Engineer: The target is a bacterial TfoX/Sxy family protein: MTYDERLAGRVRDLLGDQVEAEKRMFGGLAFMVAGRMACCVSGQGLLVKVGRAGFPELVELAHVEPMTMRDTVSDSWVRVGIDALQDERALRLWVDRGLAANPPKPGS
The starting design is a 77-residue minibinder: HEFSEEFREEFMEAMRALQEELREGPSREEAFELIEREFDRLAERAEDEDVAQEVFEFGFVFFDMLQDKLDEEEEDD

Predicted structure:
Amino acid sequence: MTYDERLAGRVRDLLGDQVEAEKRMFGGLAFMVAGRMACCVSGQGLLVKVGRAGFPELVELAHVEPMTMRDTVSDSWVRVGIDALQDERALRLWVDRGLAANPPKPGS
Amino acid sequence: HEFSEEFREEFMEAMRALQEELREGPSREEAFELIEREFDRLAERAEDEDVAQEVFEFGFVFFDMLQDKLDEEEEDD
Repeated sequence: MTYDERLAGRVRDLLGDQVEAEKRMFGGLAFMVAGRMACCVSGQGLLVKVGRAGFPELVELAHVEPMTMRDTVSDSWVRVGIDALQDERALRLWVDRGLAANPPKPGS
Repeated sequence: HEFSEEFREEFMEAMRALQEELREGPSREEAFELIEREFDRLAERAEDEDVAQEVFEFGFVFFDMLQDKLDEEEEDD
């Protein structure tokens, strides 16, 4: 199982007490916020659900790739490479995008 | 790098079998454990680390999709 533990620590610090749980799964680490995966640290990068509305624009950014499998492509998730996450403001922006795509349930 | 044809067929068969097991109505916890186990098993069988990483990443997406479906069903109740 491999994921960037330093990146995971940076994401954990940014999310603070918003994180309800951290789940080790699929060789990486998922950060659970409001009952959903806000983002996942996996391999040498960050997996972020950006939603179908944001996907066409955000997938065009440098070091951002769509998640693909042979003949299947997610239209709501992107892989953000570590090179795009070196600056703490850049990392915060991506984490905030994941939070925005997974809003809290009503009454929470 | 692309999946070999043999691994692609194995992956697609595993996904169909997984979906059939999910239709049999396991508990929410059992369903998520099944997904984790199957994607971990497939990643261990991948030909190289790049293919294994792609399998892992789809594990996260599949997990999230199942959660979307189950959460939508609870809201309708």
Where do they meet?

Analyst: The binder's third helix lies across target strands carrying Met25, Met37, Cys40, Leu47 and Trp77, with the positively charged Arg36, Lys49 and Arg79 alongside. Its second helix meets the target's Phe26 loop, and its first faces the loop bearing Met69 and Arg70. Every structure and outcome here is computed, with nothing measured in an assay.

Engineer: How does the mutant with Phe3Trp and Phe56Ser stack up against the starting design?

Analyst: Roughly level in the predictions, so neither replacement is kept. Trp3 stays against target Met69 and also reaches Arg70. Ser56 loses target Gly27 but still touches Phe26, suggesting that position 56 can do without a ring.

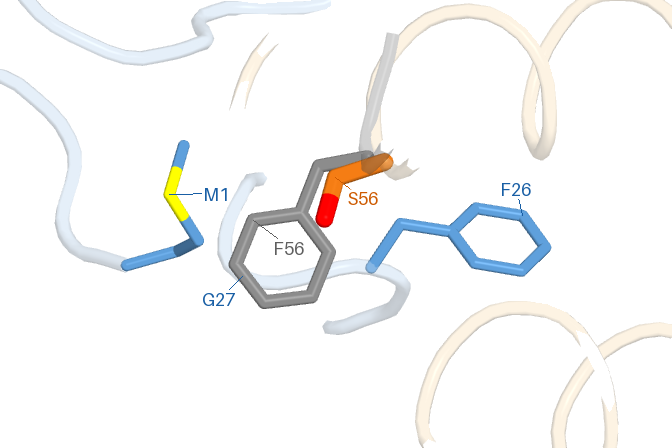
Phe56Ser near target Phe26 and Gly27, with the old side chain gray, the new one orange and target residues blue. Throughout, dashed lines are the polar contacts of just the one model drawn; the description keeps to bonds found in a majority of the models.

Engineer: Do Ile35Gly, Glu57Met and Gln67Glu leave binding better or worse?

Analyst: Far worse, as modelled, with no reliable bound structure. Methionine cannot reproduce Glu57's salt bridge to target Arg79, glutamate cannot donate Gln67's hydrogen bond to the target Gly35 backbone, and glycine may loosen the second helix. Any of these could contribute.

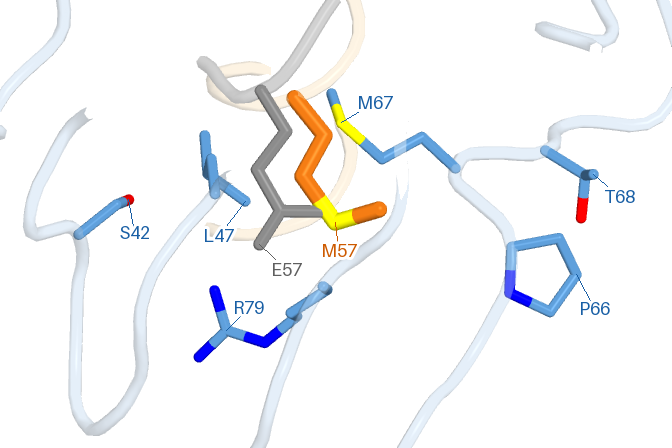
Glu57Met with target Ser42, Leu47, Met67 and Arg79.

Engineer: Evaluate Gly59Ala with Asp68Glu.

Analyst: This mutant probably matches the starting design, which stays. Alanine's methyl makes fuller contact with target Phe26, while Glu68 only grazes target Arg36 and Lys49, where aspartate forms salt bridges. A gain and a loss may cancel, or both may matter little.

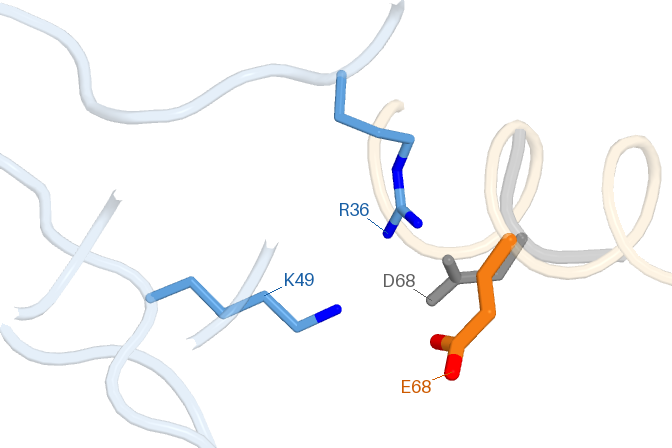
Asp68Glu with target Arg36 and Lys49.

Engineer: Is the mutant with Met12Asp and Phe56Arg worse at binding?

Analyst: No, it is predicted to be better, and it becomes the best design so far. Met12 has no lasting target contact, whereas Asp12 forms a salt bridge with target Arg70. Arg56 keeps target Phe26 and trades Gly27 for Thr2. The new charge pair is a plausible cause, though the replacements are not separated.

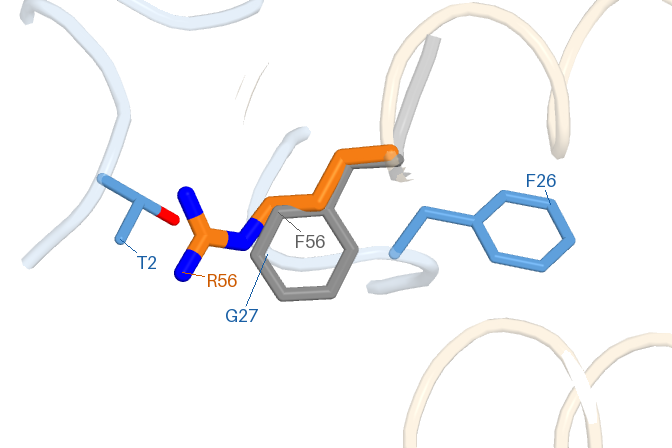
Phe56Arg with target Thr2, Phe26 and Gly27.

Engineer: Do Glu36Pro and Asp71Pro make the binder stickier than the best design so far?

Analyst: No, much less sticky in the model. Pro36 touches target Met25 as well as Phe26, but Pro71 loses aspartate's salt bridge to target Lys105. The binder shifts, making other contacts while breaking Asp12's pairing with target Arg70. Both prolines fall in helices and likely distort them.

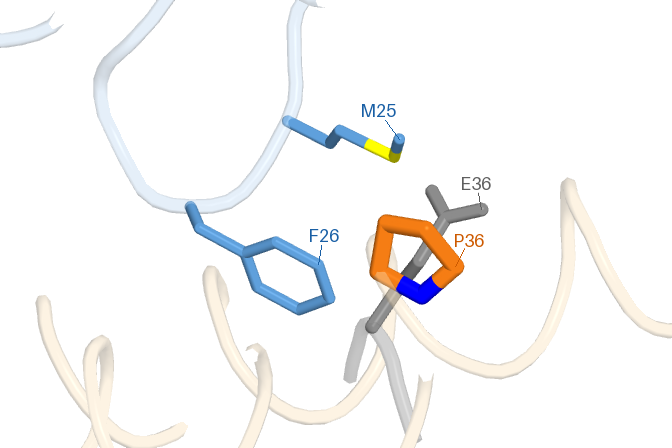
Glu36Pro with target Met25 and Phe26.

Engineer: How do Phe3Leu and Gly59Val compare with the best design so far?

Analyst: Far behind it, and the prediction finds no dependable placement. Leucine removes a ring from target Met69 and Arg70. Valine, branched and less suited to helices, may crowd a spot by target Phe26 that accepts alanine. The blame cannot be divided.

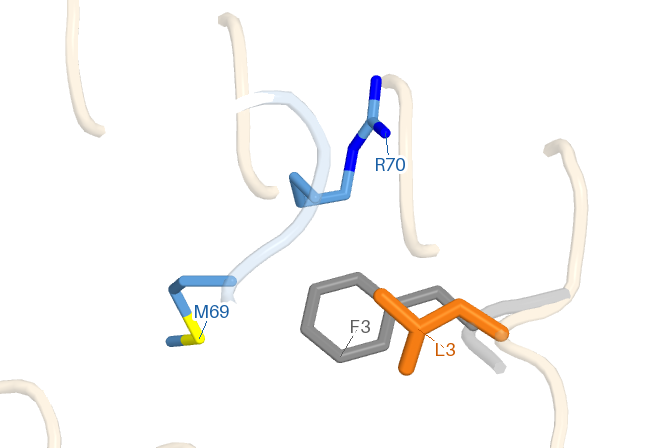
Phe3Leu, overlaid on the earlier design's pose, with target Met69 and Arg70.

Engineer: Tell me whether Phe11Ile, Glu49Leu and Asp71Phe leave binding better or worse.

Analyst: Worse, by prediction. Ile11 keeps target Arg70 but loses Met69, and Leu49 gives up a faint contact with target Thr2. Phe71 rests against target Arg36 and Lys105 but cannot form aspartate's salt bridge. Those losses may outweigh the new contacts.

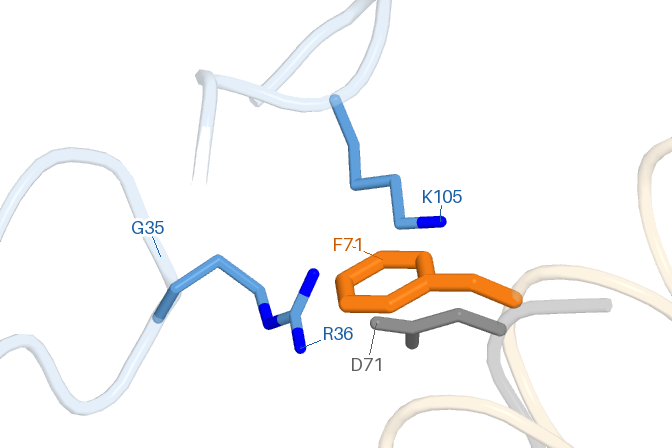
Asp71Phe with target Gly35, Arg36 and Lys105.

Engineer: Evaluate Phe60Lys with Asp64Tyr.

Analyst: It probably underperforms the best design so far by a wide margin, yielding no trustworthy complex. Phe60 fills a largely nonpolar patch including target Met25, Phe26, Met37, Cys40 and Leu47, where burying lysine's charge should be costly. Tyrosine also removes Asp64's salt bridges to target Arg36 and Lys49.

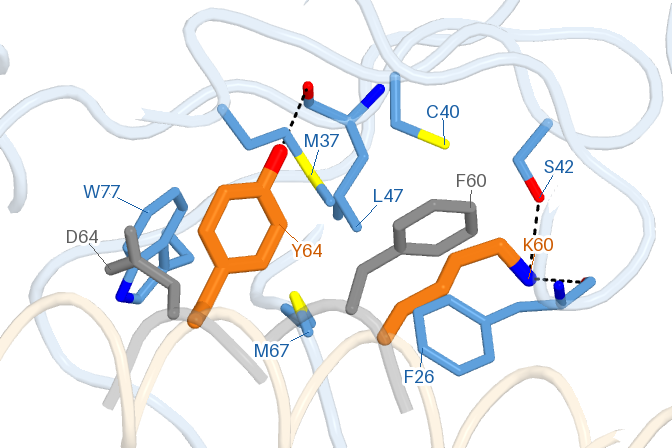
Phe60Lys and Asp64Tyr with target Phe26, Met37, Cys40, Leu47 and Trp77.

Engineer: Is the mutant with Gln67Ala and Glu74Gln worse at binding?

Analyst: No, it is computed to be comparable, and is not kept. Ala67 loses the hydrogen bond to the target Gly35 backbone, and Asp64 loses its bridge to target Arg36. Position 74 stays clear of the target either way. Gln67's bond looks dispensable.

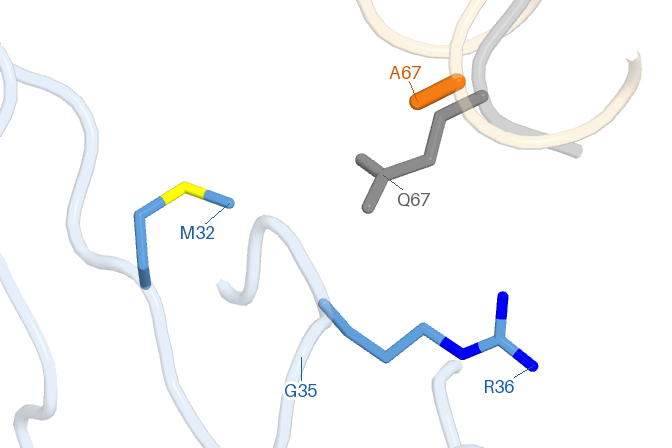
Gln67Ala with target Met32, Gly35 and Arg36.

Engineer: Do Arg8Ala and Glu57Asp make it stickier?

Analyst: Yes, stickier in the predictions, and this is now the best design so far. Ala8 removes a positive charge beside target Arg70, presumably easing repulsion. The shorter Asp57 loses target Met67, keeps Leu47 and the Arg79 salt bridge, and gains a hydrogen bond to Ser42. Binder Glu54 also meets target Thr68. Either replacement could be responsible.

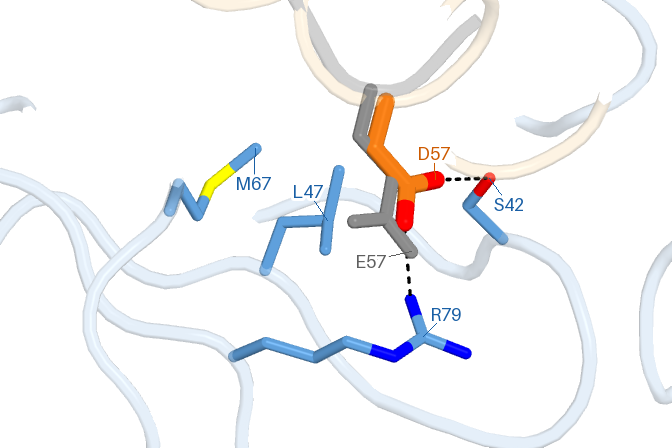
Glu57Asp with target Ser42, Leu47, Met67 and Arg79.

Engineer: How do Phe3Tyr and Gly59Trp stack up against that design?

Analyst: Far behind it, as modelled. Tyr3 adds target Met69 to its Arg70 contact, and Trp59 lies against target Phe26, so the contacts do not explain the drop. Since both mutants with a residue bigger than alanine at 59 fare badly, crowding is my suspicion.

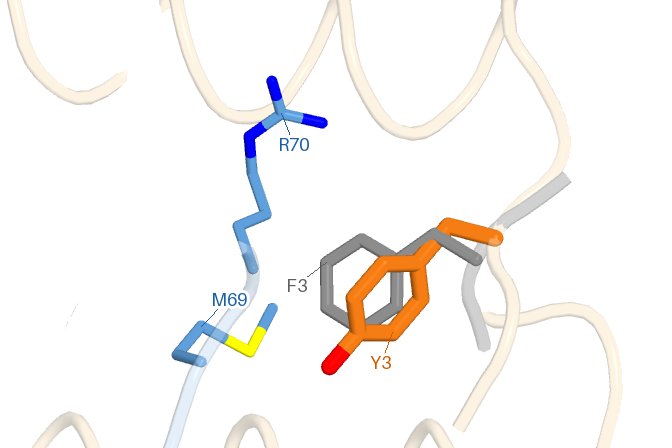
Phe3Tyr with target Met69 and Arg70.

Engineer: Do Phe11Ile and Asp64Tyr leave binding better or worse?

Analyst: Neither; predicted binding is about equal, so the best design so far stands. Ile11 again loses target Met69. Tyr64 gives up the salt bridge to target Lys49 but lies against Met37 and Trp77, perhaps compensating. That points toward Phe60Lys as the trouble in the earlier mutant containing Tyr64.

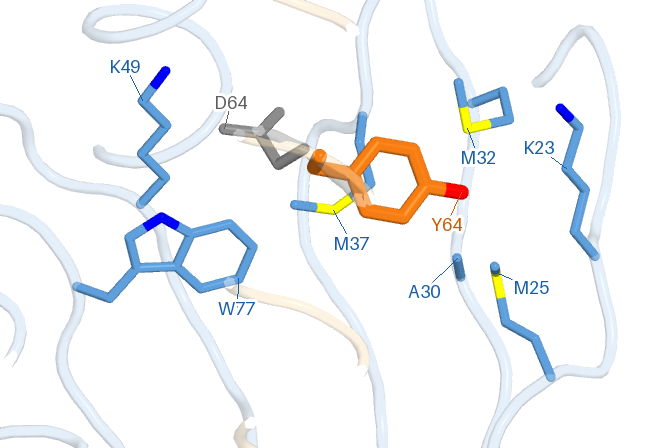
Asp64Tyr with target Met37, Lys49 and Trp77.

Engineer: Evaluate Phe11Tyr with Phe63Tyr.

Analyst: It probably matches the best design so far, and is not adopted. Tyr11 retains target Met69 and Arg70, and Tyr63 retains target Met25, Phe26 and Met37. The rings seem to do the same work with a hydroxyl added.

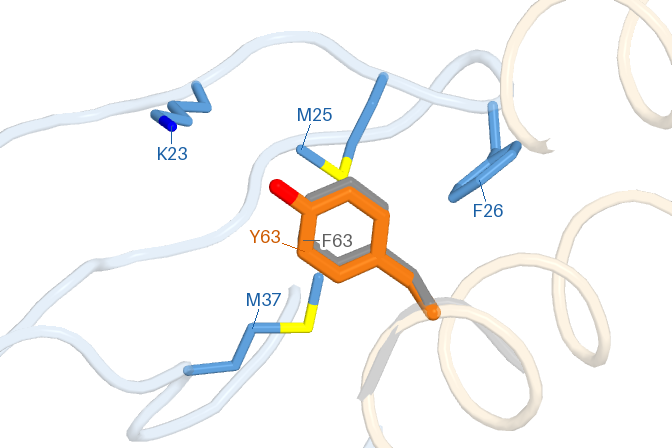
Phe63Tyr with target Met25, Phe26 and Met37.

Engineer: Is the mutant with Phe11Met and Phe60Ser worse at binding?

Analyst: Yes, the prediction is far worse. Met11 keeps target Met69 but loses Arg70. Small, polar Ser60 reaches only target Met37, vacating the rest of the patch that phenylalanine covers, which is likely the greater loss.

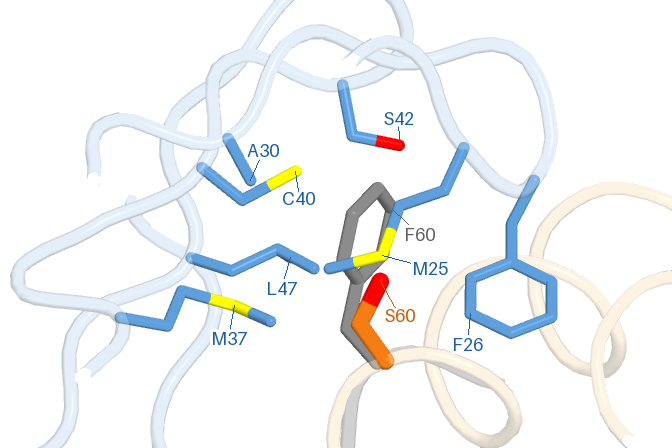
Phe60Ser with target Met25, Phe26, Met37, Cys40 and Leu47.

Engineer: Do Glu36Asn and Glu54Thr make it stickier?

Analyst: No, less sticky by computation. Asn36 keeps target Phe26 but loses Met25, and Thr54 only brushes target Thr68, to which glutamate hydrogen-bonds. Shorter reach or lost negative charge may matter, although that bond also disappears in the Phe11Ile and Asp64Tyr mutant, which holds level.

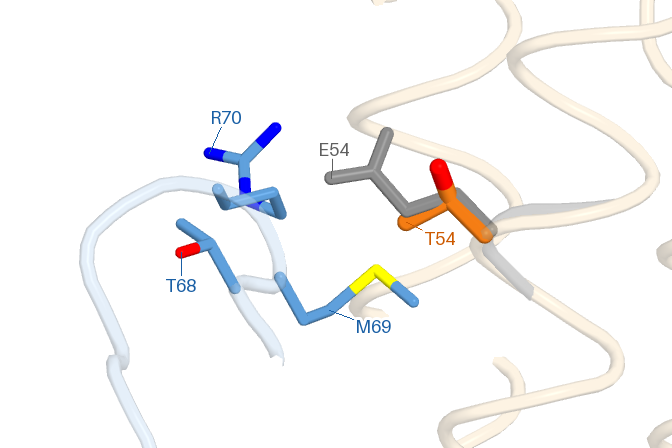
Glu54Thr with target Thr68, Met69 and Arg70.

Engineer: How do Phe58Leu and Phe60Gly compare with the best design so far?

Analyst: Far behind it, with no credible binding arrangement predicted. Leu58 removes the ring beside target Met69. Gly60 leaves nothing to fill the nonpolar patch and may weaken the helix, consistent with the other mutants lacking Phe60.

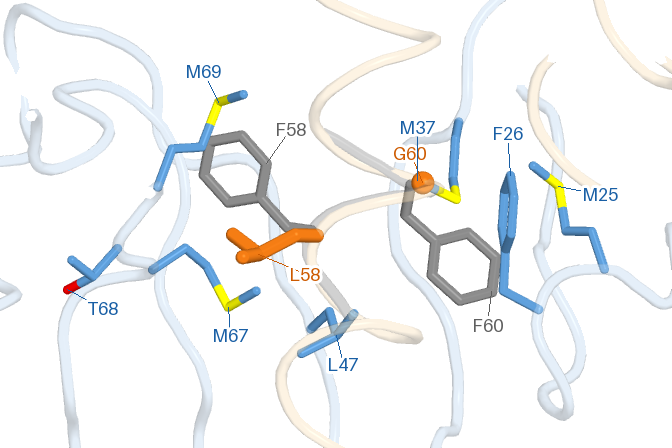
Phe60Gly and Phe58Leu with target Met25, Phe26, Met37, Leu47 and Met69.

Engineer: Tell me whether Phe11Tyr, Ile35Val and Phe58Trp leave binding better or worse.

Analyst: Better, in the model, and all three are kept. Tyr11 preserves phenylalanine's contacts, and Val35 draws back from target Phe26. Where Phe58 touches only target Met69, the broader Trp58 also spreads over Met67, Thr68, Thr72 and Ser74. Binder Asp64 gains hydrogen bonds to target Arg36 and Trp77, while Glu54 loses target Thr68. Tryptophan's coverage is the likeliest explanation, though no mutant isolates it.

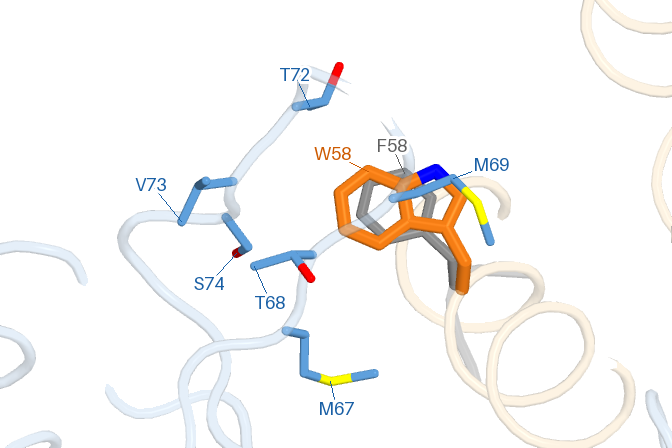
Phe58Trp with target Met67, Thr68, Met69, Thr72 and Ser74.

Engineer: Which design is best overall?

Analyst: That last mutant, carrying Arg8Ala, Phe11Tyr, Met12Asp, Ile35Val, Phe56Arg, Glu57Asp and Phe58Trp. It is predicted to bind far better than the start, with a confidently modelled interface.
Its sequence is: HEFSEEFAEEYDEAMRALQEELREGPSREEAFELVEREFDRLAERAEDEDVAQEVRDWGFVFFDMLQDKLDEEEEDD

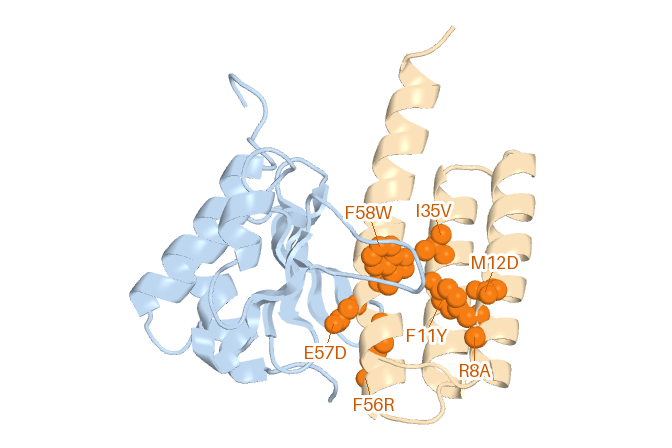
The final complex, with the target pale blue, the binder pale orange and side chains that differ from the start as orange spheres.

Engineer: What does this target want from a binder?

Analyst: The predictions favor a nonpolar center built on binder Phe60, which covers the patch around target Met25, Phe26, Met37 and Leu47, supported by Val61 and an aromatic ring at 63. Along the target's Met69 loop, they favor tryptophan at binder position 58, with rings at 3 and 11, though 11 can tolerate isoleucine.

Around that center, they favor acids facing the target's positive charges: binder Asp12 at target Arg70, Asp57 at Arg79, and Asp64, Asp68 and Asp71 around Arg36 and Lys49. Binder positions 56, 64 and 67 appear more forgiving. Since replacements always come in combination, the cautions are inferences: avoid a small or charged residue at binder position 60, anything bigger than alanine at 59, prolines within the helices, and a positive charge at 8 beside target Arg70.